# Editing a minibinder against a fungal ferroxidase

The starting design was a helical minibinder of 63 residues, modelled against a ferroxidase from Agaricomycotina.

Target sequence: MNPSPLSAEDYHKLSDRAMDNILESLEEAIDAGVGRNAEEGWESGVLTLSCGPHGTYVLNKQPPNQQIWLSSPLSGPKRYDYSLGVWFYTRDGSTLKQLMEAELAELAGESVGVWVERR

Starting design: MNLSPEEKQKLYKALRKEAEKMNLKELIELMKSINAGGIEDSEIGEIVFDAIAERVAEEAAAQ

Folding the sequences together gives this model.
């Protein structure tokens, strides 16, 4: 899967949507009692999810590359490009949604729904 | 500003070296400050974001 070229305006629209959707998903999970020590934060294009003893996820917009960068305490750094309606990792083709849902489910011990591109 | 590939690499390495001295909280706050301050030169911006964000990712994995 190859990245699609985006205008700067489209990049910000799409990446802001993704960050907003992820943030809302995390807030809903935390409000429902999923993840006992989890706290999220959003400021200046940087989203954090503190998972207590498991570490901290960091997501940030990377406008110069038209990417979203993920810093995972479980799987390390990944850089996501946008193509065909999804944020995907070029190296293996997995999506940001897939990674977040898989890793959060592992940490929480239950399914965690994460909306990214659309609700 | 146009930087050669060699100049970009030197700047990146210098920024990475300074970022290696910082803990995760400091790196996150620095990234927020850079985002809030804006970077108008995209070549410099790319190098700064790459160095800091990669350092944040490495530090987060080590926690």
């Amino acid at each position: 899967m190859n990245p699609s070229p985006l205008s700067a305006e489209d990049y910000h629209k799409l990446s802001d949507r993704a960050m907003d959707n992820i943030l809302e998903s995390l807030e809903e999970a935390i409000d429902a009692g999923v993840g006992r020590n989890a706290e999220e934060g959003w400021e200046s294009g940087v989203l954090t999810l503190s998972c207590g003893p498991h570490g901290t996820y960091v997501l940030n917009k990377q406008p110069p590359n038209q990417q979203i960068w993920l810093s995972s305490p479980l799987s390390g750094p990944k850089r996501y490009d946008y193509s065909l309606g999804v944020w995907f990792y070029t190296r293996d083709g997995s999506t940001l949604k897939q990674l977040m849902e898989a890793e959060l489910a592992e940490l929480a011990g239950e399914s965690v729904g994460v909306w990214v591109e659309r609700r | 500003m146009n930087l050669s590939p060699e100049e970009k690499q030197k700047l990146y390495k210098a920024l990475r070296k300074e970022a290696e001295k910082m803990n995760l909280k400091e790196l996150i706050e620095l990234m927020k400050s850079i985002n809030a301050g804006g970077i108008e030169d995209s070549e410099i911006g790319e190098i700064v974001f790459d160095a800091i964000a990669e350092r944040v990712a490495e530090e987060a994995a080590a926690q």

The binder rested its second and third helices against the target's β-strands and adjoining turns. On helix 2, I28 lay against target T48 and V58, and M31 against target V46 and N60. Binder K32 formed a salt bridge with target E43, while binder N35 hydrogen-bonded to the backbone of target S44. On helix 3, E46, F49 and D50 met the target around Q62 and P64. Further along, binder A53 and E54 covered target W69, with E54 also pairing with target R79, and binder V56 touched target V58.

All structures and binding effects described here were computed, and none was measured. Each design was built on the current lead, the best design up to that point, and compared with it.

## 1. S42→A

The edit S42→A, in binder helix 3, was predicted to be neutral. Neither serine nor alanine made steady contact with the target, so removing the hydroxyl cost no interaction in this pose. The starting design remained the lead.

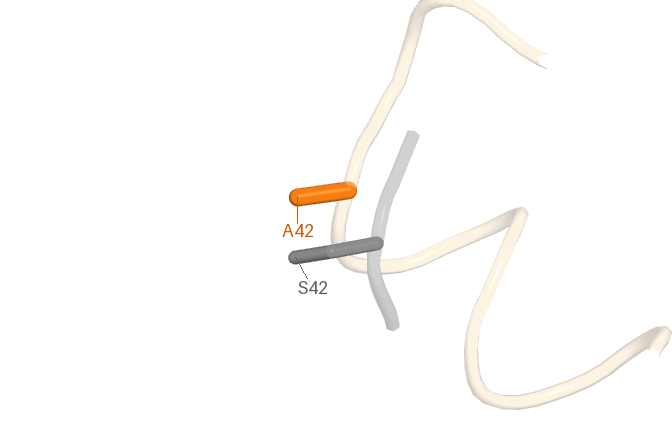
S42→A, with no target residue near enough to draw; close-ups show the old side chain in gray, the new one in orange and target residues in blue. Each close-up shows one of several predicted models, with close polar atoms joined by dashes; the discussion ignores those that don't recur across predictions.

## 2. L24→Y/F49→I

With L24→Y in helix 2 and F49→I in helix 3, predicted affinity fell. Binder L24 had only grazed target T56, while F49 had rested against target Q62 and P64. The edited binder could not be placed reliably, leaving no new contacts to interpret. Either the larger residue at 24 or the smaller, β-branched one at 49 could have been responsible, and both were dropped.

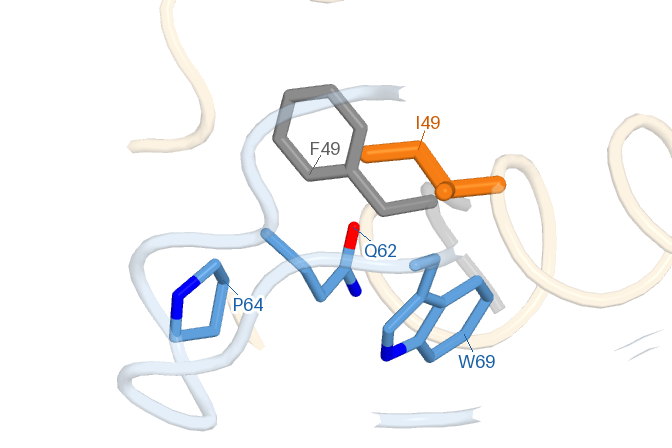
F49→I, shown with target Q62, P64 and W69.

## 3. E46→R

Reversing a charge on helix 3 with E46→R left predicted affinity essentially unchanged. Arginine leaned on target P64 just as glutamate had. Proline offers no charged partner, which may explain the indifference. The edit was not kept.

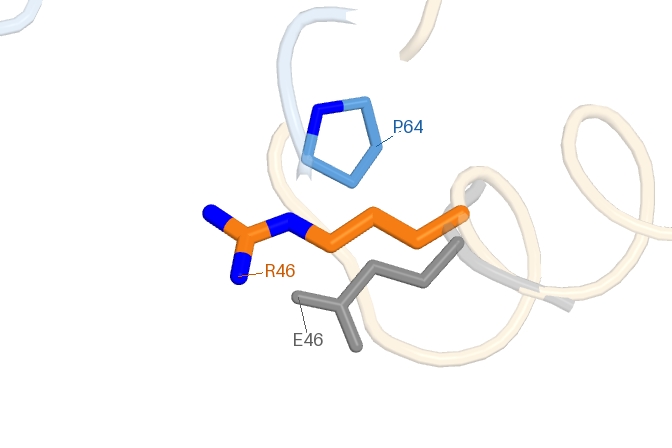
E46→R beside target P64, with the old binder overlaid on the new pose.

## 4. A57→M

For A57→M, further along helix 3, the predicted effect was negligible. Alanine had just brushed target S71 and P77, whereas methionine reached target W69, P77 and R79. The binder's terminal Q63 also gained contact with target T56, including a hydrogen bond to its backbone. The contacts do not explain why this larger footprint brought no benefit, and the lead stayed the same.

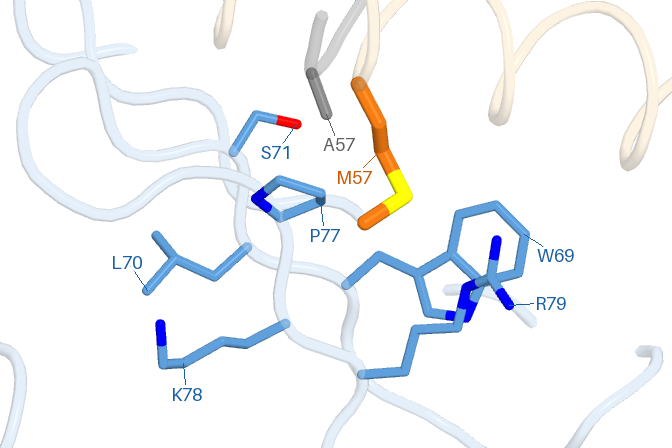
A57→M among target W69, S71, P77 and R79.

## 5. E46→L

E46→L was predicted to be neutral. Leucine kept the contact between helix 3 and target P64. Acidic, basic and nonpolar side chains had now performed alike here, suggesting that this pose asked little of position 46. Glutamate was retained.

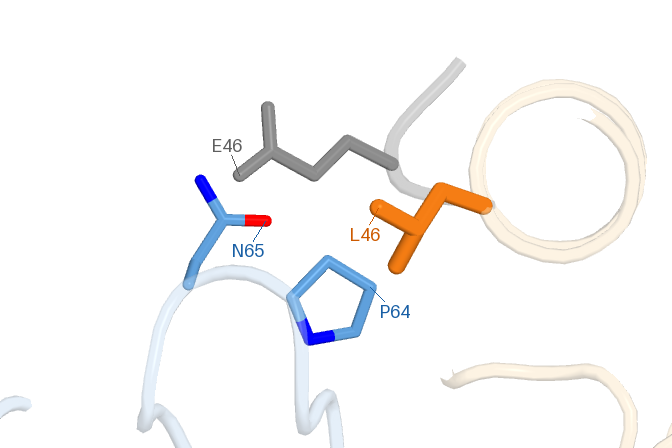
E46→L next to target P64 and N65.

## 6. N35→H

Predicted affinity rose sharply with N35→H in helix 2. Asparagine had engaged only target S44. Histidine gave up the hydrogen bond to that residue's backbone but spread across target S44, G45, K61 and P63, and bonded to the backbone of K61. Nearby, the hydrogen bond to target Q62 passed from binder D50 to the backbone of binder F49.

Glycine leaves the target's main chain exposed, and a somewhat larger side chain can settle against it. The better fit between the two stretches of target chain probably mattered, although this design could not separate shape from hydrogen bonding. It became the current lead.

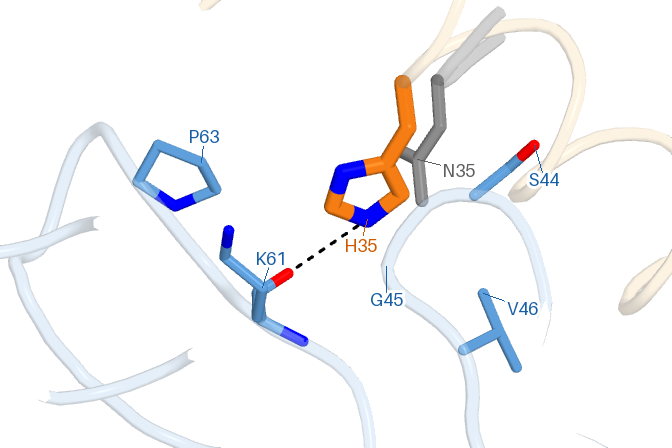
N35→H with target S44, G45, K61 and P63.

## 7. F49→V

The helix 3 edit F49→V was predicted to be strongly deleterious. Phenylalanine had covered target Q62, P63 and P64, but valine reached only P64, and the hydrogen bond to Q62 reverted to binder D50. Binder H35 also lost its packing against target G45, K61 and P63.

In this particular pose, the ring seems to have supported its neighbor's fit, and valine supplied no replacement contact. Valine's poor helix propensity may have added to the cost. The lead kept F49.

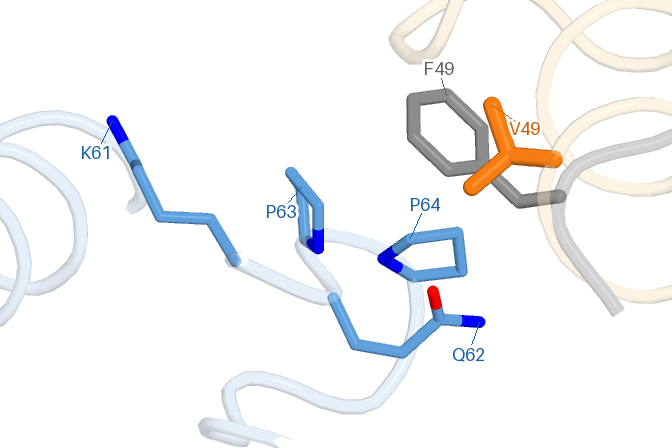
F49→V facing target Q62, P63 and P64.

## 8. H35→L/A36→S

Two adjacent edits in helix 2, H35→L/A36→S, made little difference to predicted affinity. The binder adopted another pose, in which L35 lay against target N60 and W69, away from the histidine's site. Binder S36 skimmed target S44 and V46, where alanine had made no steady contact. Because the pose changed, this said little about how leucine would fill the original site. Neither edit was carried forward.

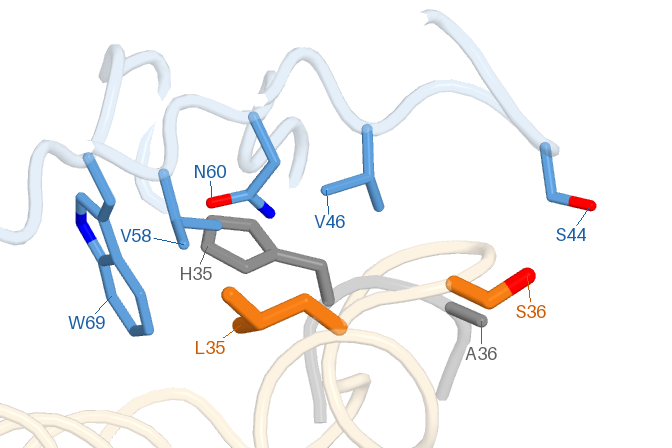
H35→L/A36→S with target S44, V46, N60 and W69, the old binder overlaid on the new pose.

## 9. S42→A/F49→N

Combining S42→A/F49→N in helix 3 had a large positive predicted effect. The pose shifted. Binder A42, at a position previously out of contact, now sat against target P64 and made a backbone hydrogen bond to Q62, roles that F49 had held. Binder N49 moved onto target W69, as did binder E46.

On helix 2, L24 settled against target T56, and H35 added a hydrogen bond to the backbone of target S44 while leaving P63. Binder E40 lost its contacts with target H12 and P63.

A plausible reading is that removing the ring let the helix reseat, with a small alanine fitting close to the target. However, S42→A had been tested alone only in the starting design, and F49→N never alone, so the credit belongs to the pair. Both joined H35 in the current lead.

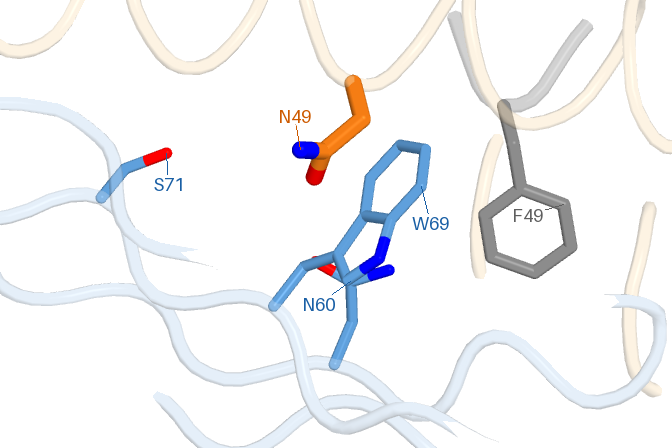
F49→N near target N60, W69 and S71, with the old binder overlaid on the new pose.

## 10. M31→F/A53→F

Predicted affinity dropped steeply with M31→F in helix 2 and A53→F in helix 3. Binder F31 touched target V46 and N60, as methionine had, and F53 extended alanine's contact with target P77 to S71 and G76. Meanwhile, binder H35 lost its hydrogen bond to the backbone of target K61. Rigid rings may have disturbed a close fit, but neither could be blamed individually. The pair was discarded.

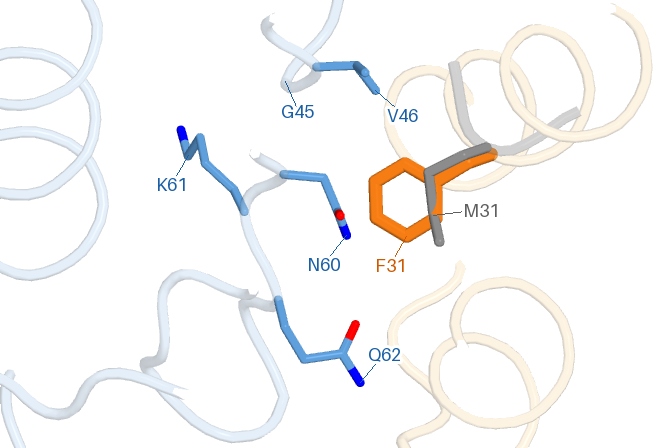
M31→F with target V46, N60 and K61.

## 11. H35→L/A36→S

Applied to the current lead, H35→L/A36→S was predicted to be neutral. This time leucine stayed at the histidine's site, touching target S44, G45 and P63, while binder S36 grazed S44. Leucine's side chain cannot form hydrogen bonds, so nonpolar contact apparently compensated for those lost to the backbone of target S44 and K61. The lead was unchanged.

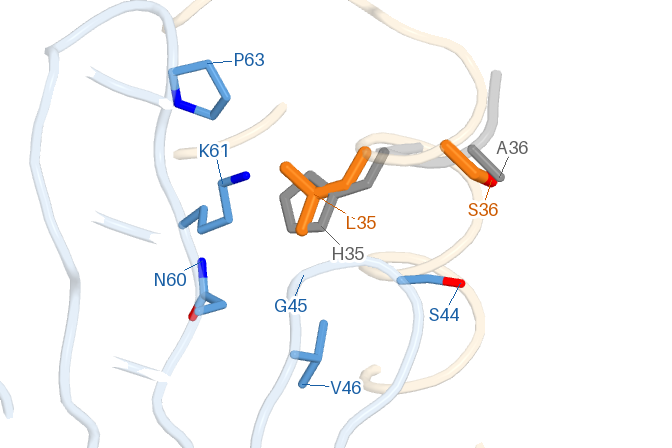
H35→L/A36→S beside target S44, G45, K61 and P63.

## 12. V56→Y

The predicted effect of V56→Y, late in helix 3, was strongly negative. Valine had nestled against target S71 and P73, but with tyrosine no dependable pose emerged. The site may have lacked room for a phenol ring, though there was no reliable structure to confirm this. Valine stayed.

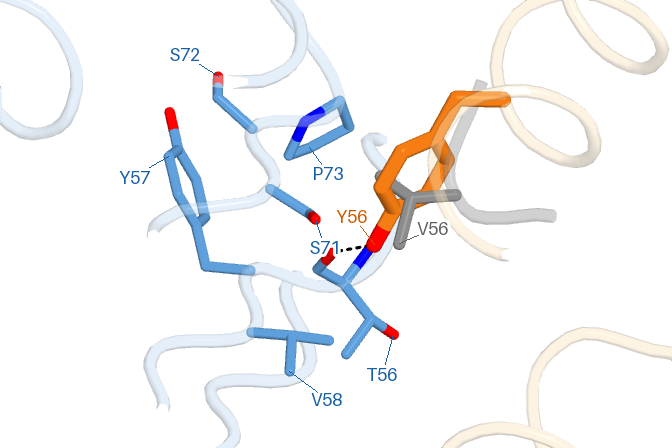
V56→Y with target T56, V58, S71 and P73.

## 13. S4→T/S33→G

S4→T in the binder's N-terminal loop and S33→G in helix 2 together left predicted affinity about level. Neither position made steady contact with the target before or after. Glycine can loosen a helix, and neighboring K32 did lose its packing against target E43, but with no evident penalty. The edits were not adopted.

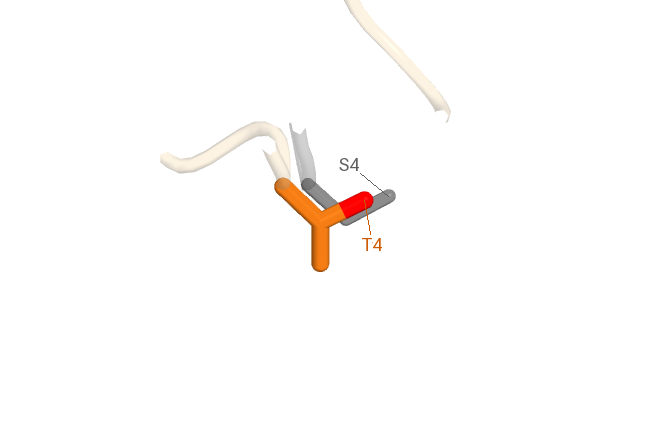
S4→T, with no target residue close enough to be shown.

## 14. V56→L

With V56→L in helix 3, predicted affinity fell sharply. Leucine kept contact with target S71 but exchanged P73 for target T56. Other contacts disappeared too: binder L24 with target T56, binder A60 with target P73, and binder Q63 with target P53.

Leucine is only one carbon larger than valine, but it reaches further from the helix. Taken with the tyrosine result, this suggests a tight site where extra length displaces the surrounding interface. The lead retained V56.

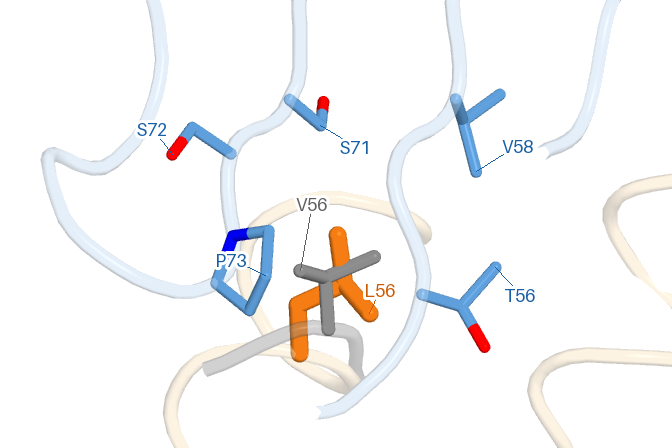
V56→L among target T56, S71 and P73.

## 15. E26→Q/H35→L

The helix 2 pair E26→Q/H35→L had no appreciable predicted effect. Binder position 26 stayed out of steady contact, charged or not. Binder L35 again lay against target S44, G45 and P63 in place of histidine's hydrogen-bonded arrangement. Neither edit was kept.

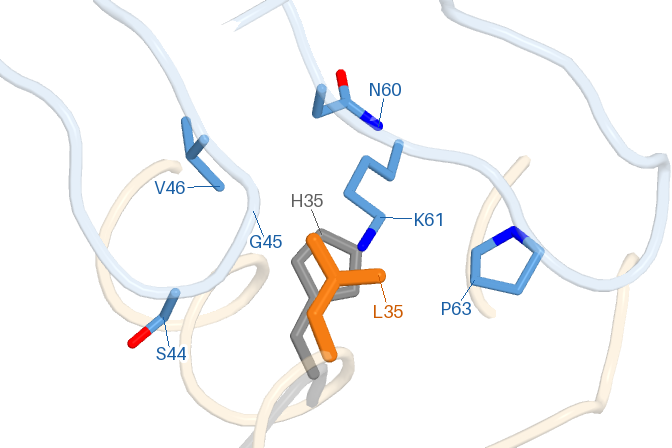
H35→L with target S44, G45, K61 and P63.

## 16. E20→K/A36→S

Predicted affinity held steady with E20→K in helix 1 and A36→S in helix 2. The charge reversal occurred at a position with no lasting target contact, and serine made only a glancing approach to target S44. Both positions appeared peripheral, and the lead stood.

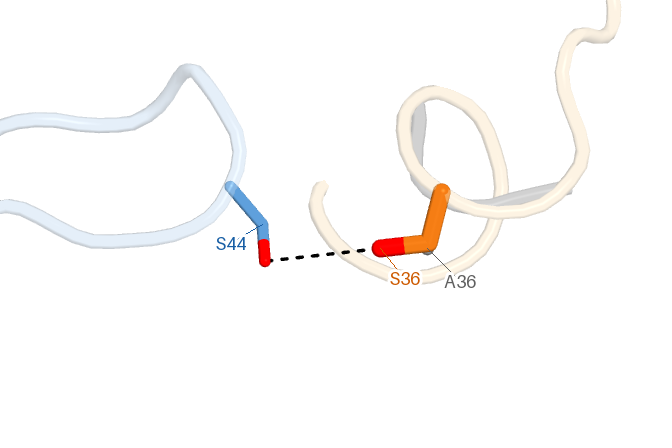
A36→S next to target S44.

## 17. H35→L

On its own, H35→L was predicted to be neutral. Leucine once more met target S44, G45 and P63 from helix 2. With no second edit involved, this showed that histidine's side-chain hydrogen bonds were replaceable in the model. Filling the site probably mattered more than polarity. Histidine remained in the lead.

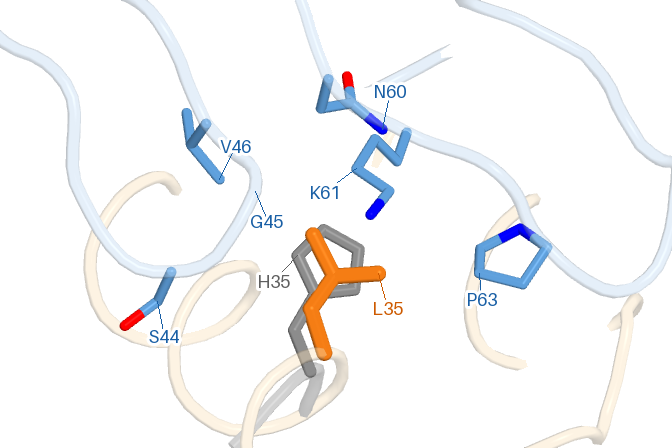
The single edit H35→L, shown with target S44, G45, K61 and P63.

## 18. I52→H/A60→R

I52→H/A60→R, both in helix 3, was predicted to be highly deleterious. Binder H52 kept isoleucine's contact with target V58 and added a hydrogen bond to target S71. Binder R60 stayed against target P73 and bonded to the backbone of P73 and L74, while binder E40 regained target P63.

Helix 2, however, lost contacts: L24 left target T56, and M31 left target V46 and N60. The new polar bonds seem to have come at the expense of more valuable packing, although the two edits could not be separated. Both were dropped.

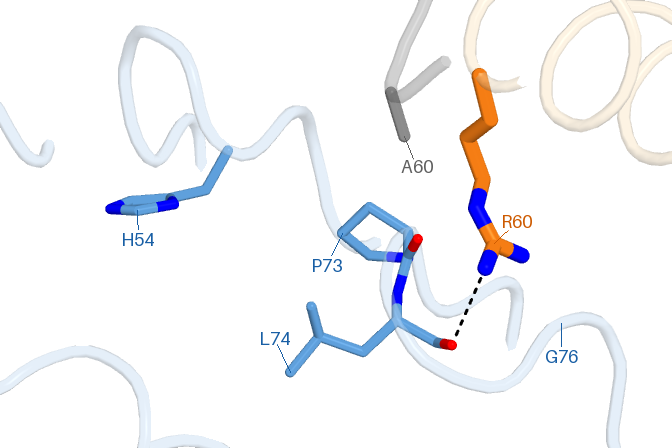
A60→R near target H54, P73, L74 and G76.

## 19. K32→H/H35→Y

For K32→H/H35→Y in helix 2, the predicted effect was large and negative. Binder H32 still touched target E43, S44 and V46, but a hydrogen bond to the backbone of E43 replaced lysine's salt bridge. Binder Y35 covered target S44, G45, K61 and P63 and bonded to K61, without histidine's bonds to the backbone. Binder A42 also lost its hydrogen bond to target Q62.

The missing charge pair, the bulk of tyrosine, or both could account for the decline. The lead was left as it was.

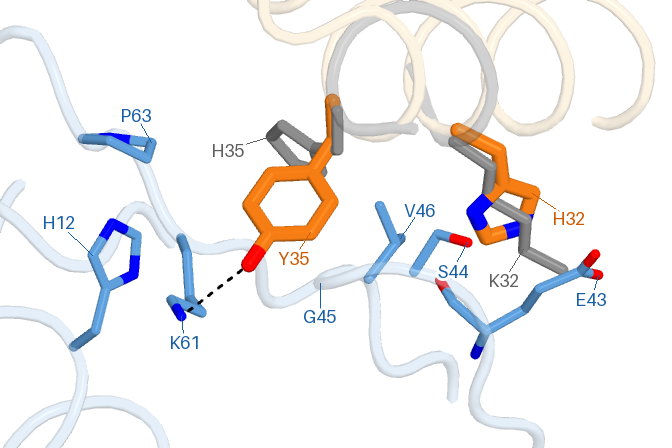
K32→H/H35→Y with target E43, S44, G45, K61 and P63.

## The final design

The best design overall was design 9, carrying N35→H/S42→A/F49→N. Its predicted affinity was far above that of the starting design, and its interface was modelled with confidence.

Final sequence: MNLSPEEKQKLYKALRKEAEKMNLKELIELMKSIHAGGIEDAEIGEIVNDAIAERVAEEAAAQ

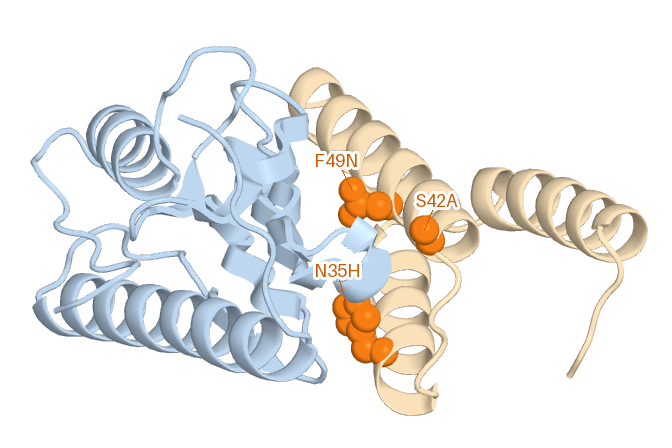
The final complex, with the target in pale blue, the binder in pale orange and the side chains that differ from the start as orange spheres.

## What this target wants from a binder

The predictions favored a close-fitting nonpolar layer over the target's strands: binder L24 on target T56, I28 on T48 and V58, M31 on V46 and N60, and I52 on V58. Salt bridges flanked it, joining binder K32 to target E43 and binder E46 and D50 to target R79. Most of these residues were never edited alone in the final pose, so their individual worth is uncertain.

Beside target S44 and G45, the predictions favored a medium-sized side chain at binder position 35. Histidine was much better than asparagine, and leucine did about as well as histidine. Binder A42 and N49 were favored as a pair, placing alanine against target Q62 and P64 and asparagine on target W69. Valine at 49 fared badly in the earlier pose, so simply shrinking that residue was not enough.

Near target S71, P73 and P77, the favored design had compact side chains at binder positions 53, 56 and 60. The clearest warning was against enlarging V56, where both leucine and tyrosine sharply lowered predicted affinity. Paired edits that put rings at 31 and 53, larger polar groups at 52 and 60, or histidine at 32 with tyrosine at 35 were also disfavored. Edits away from the interface changed little, and added contacts were a poor guide when they displaced existing ones.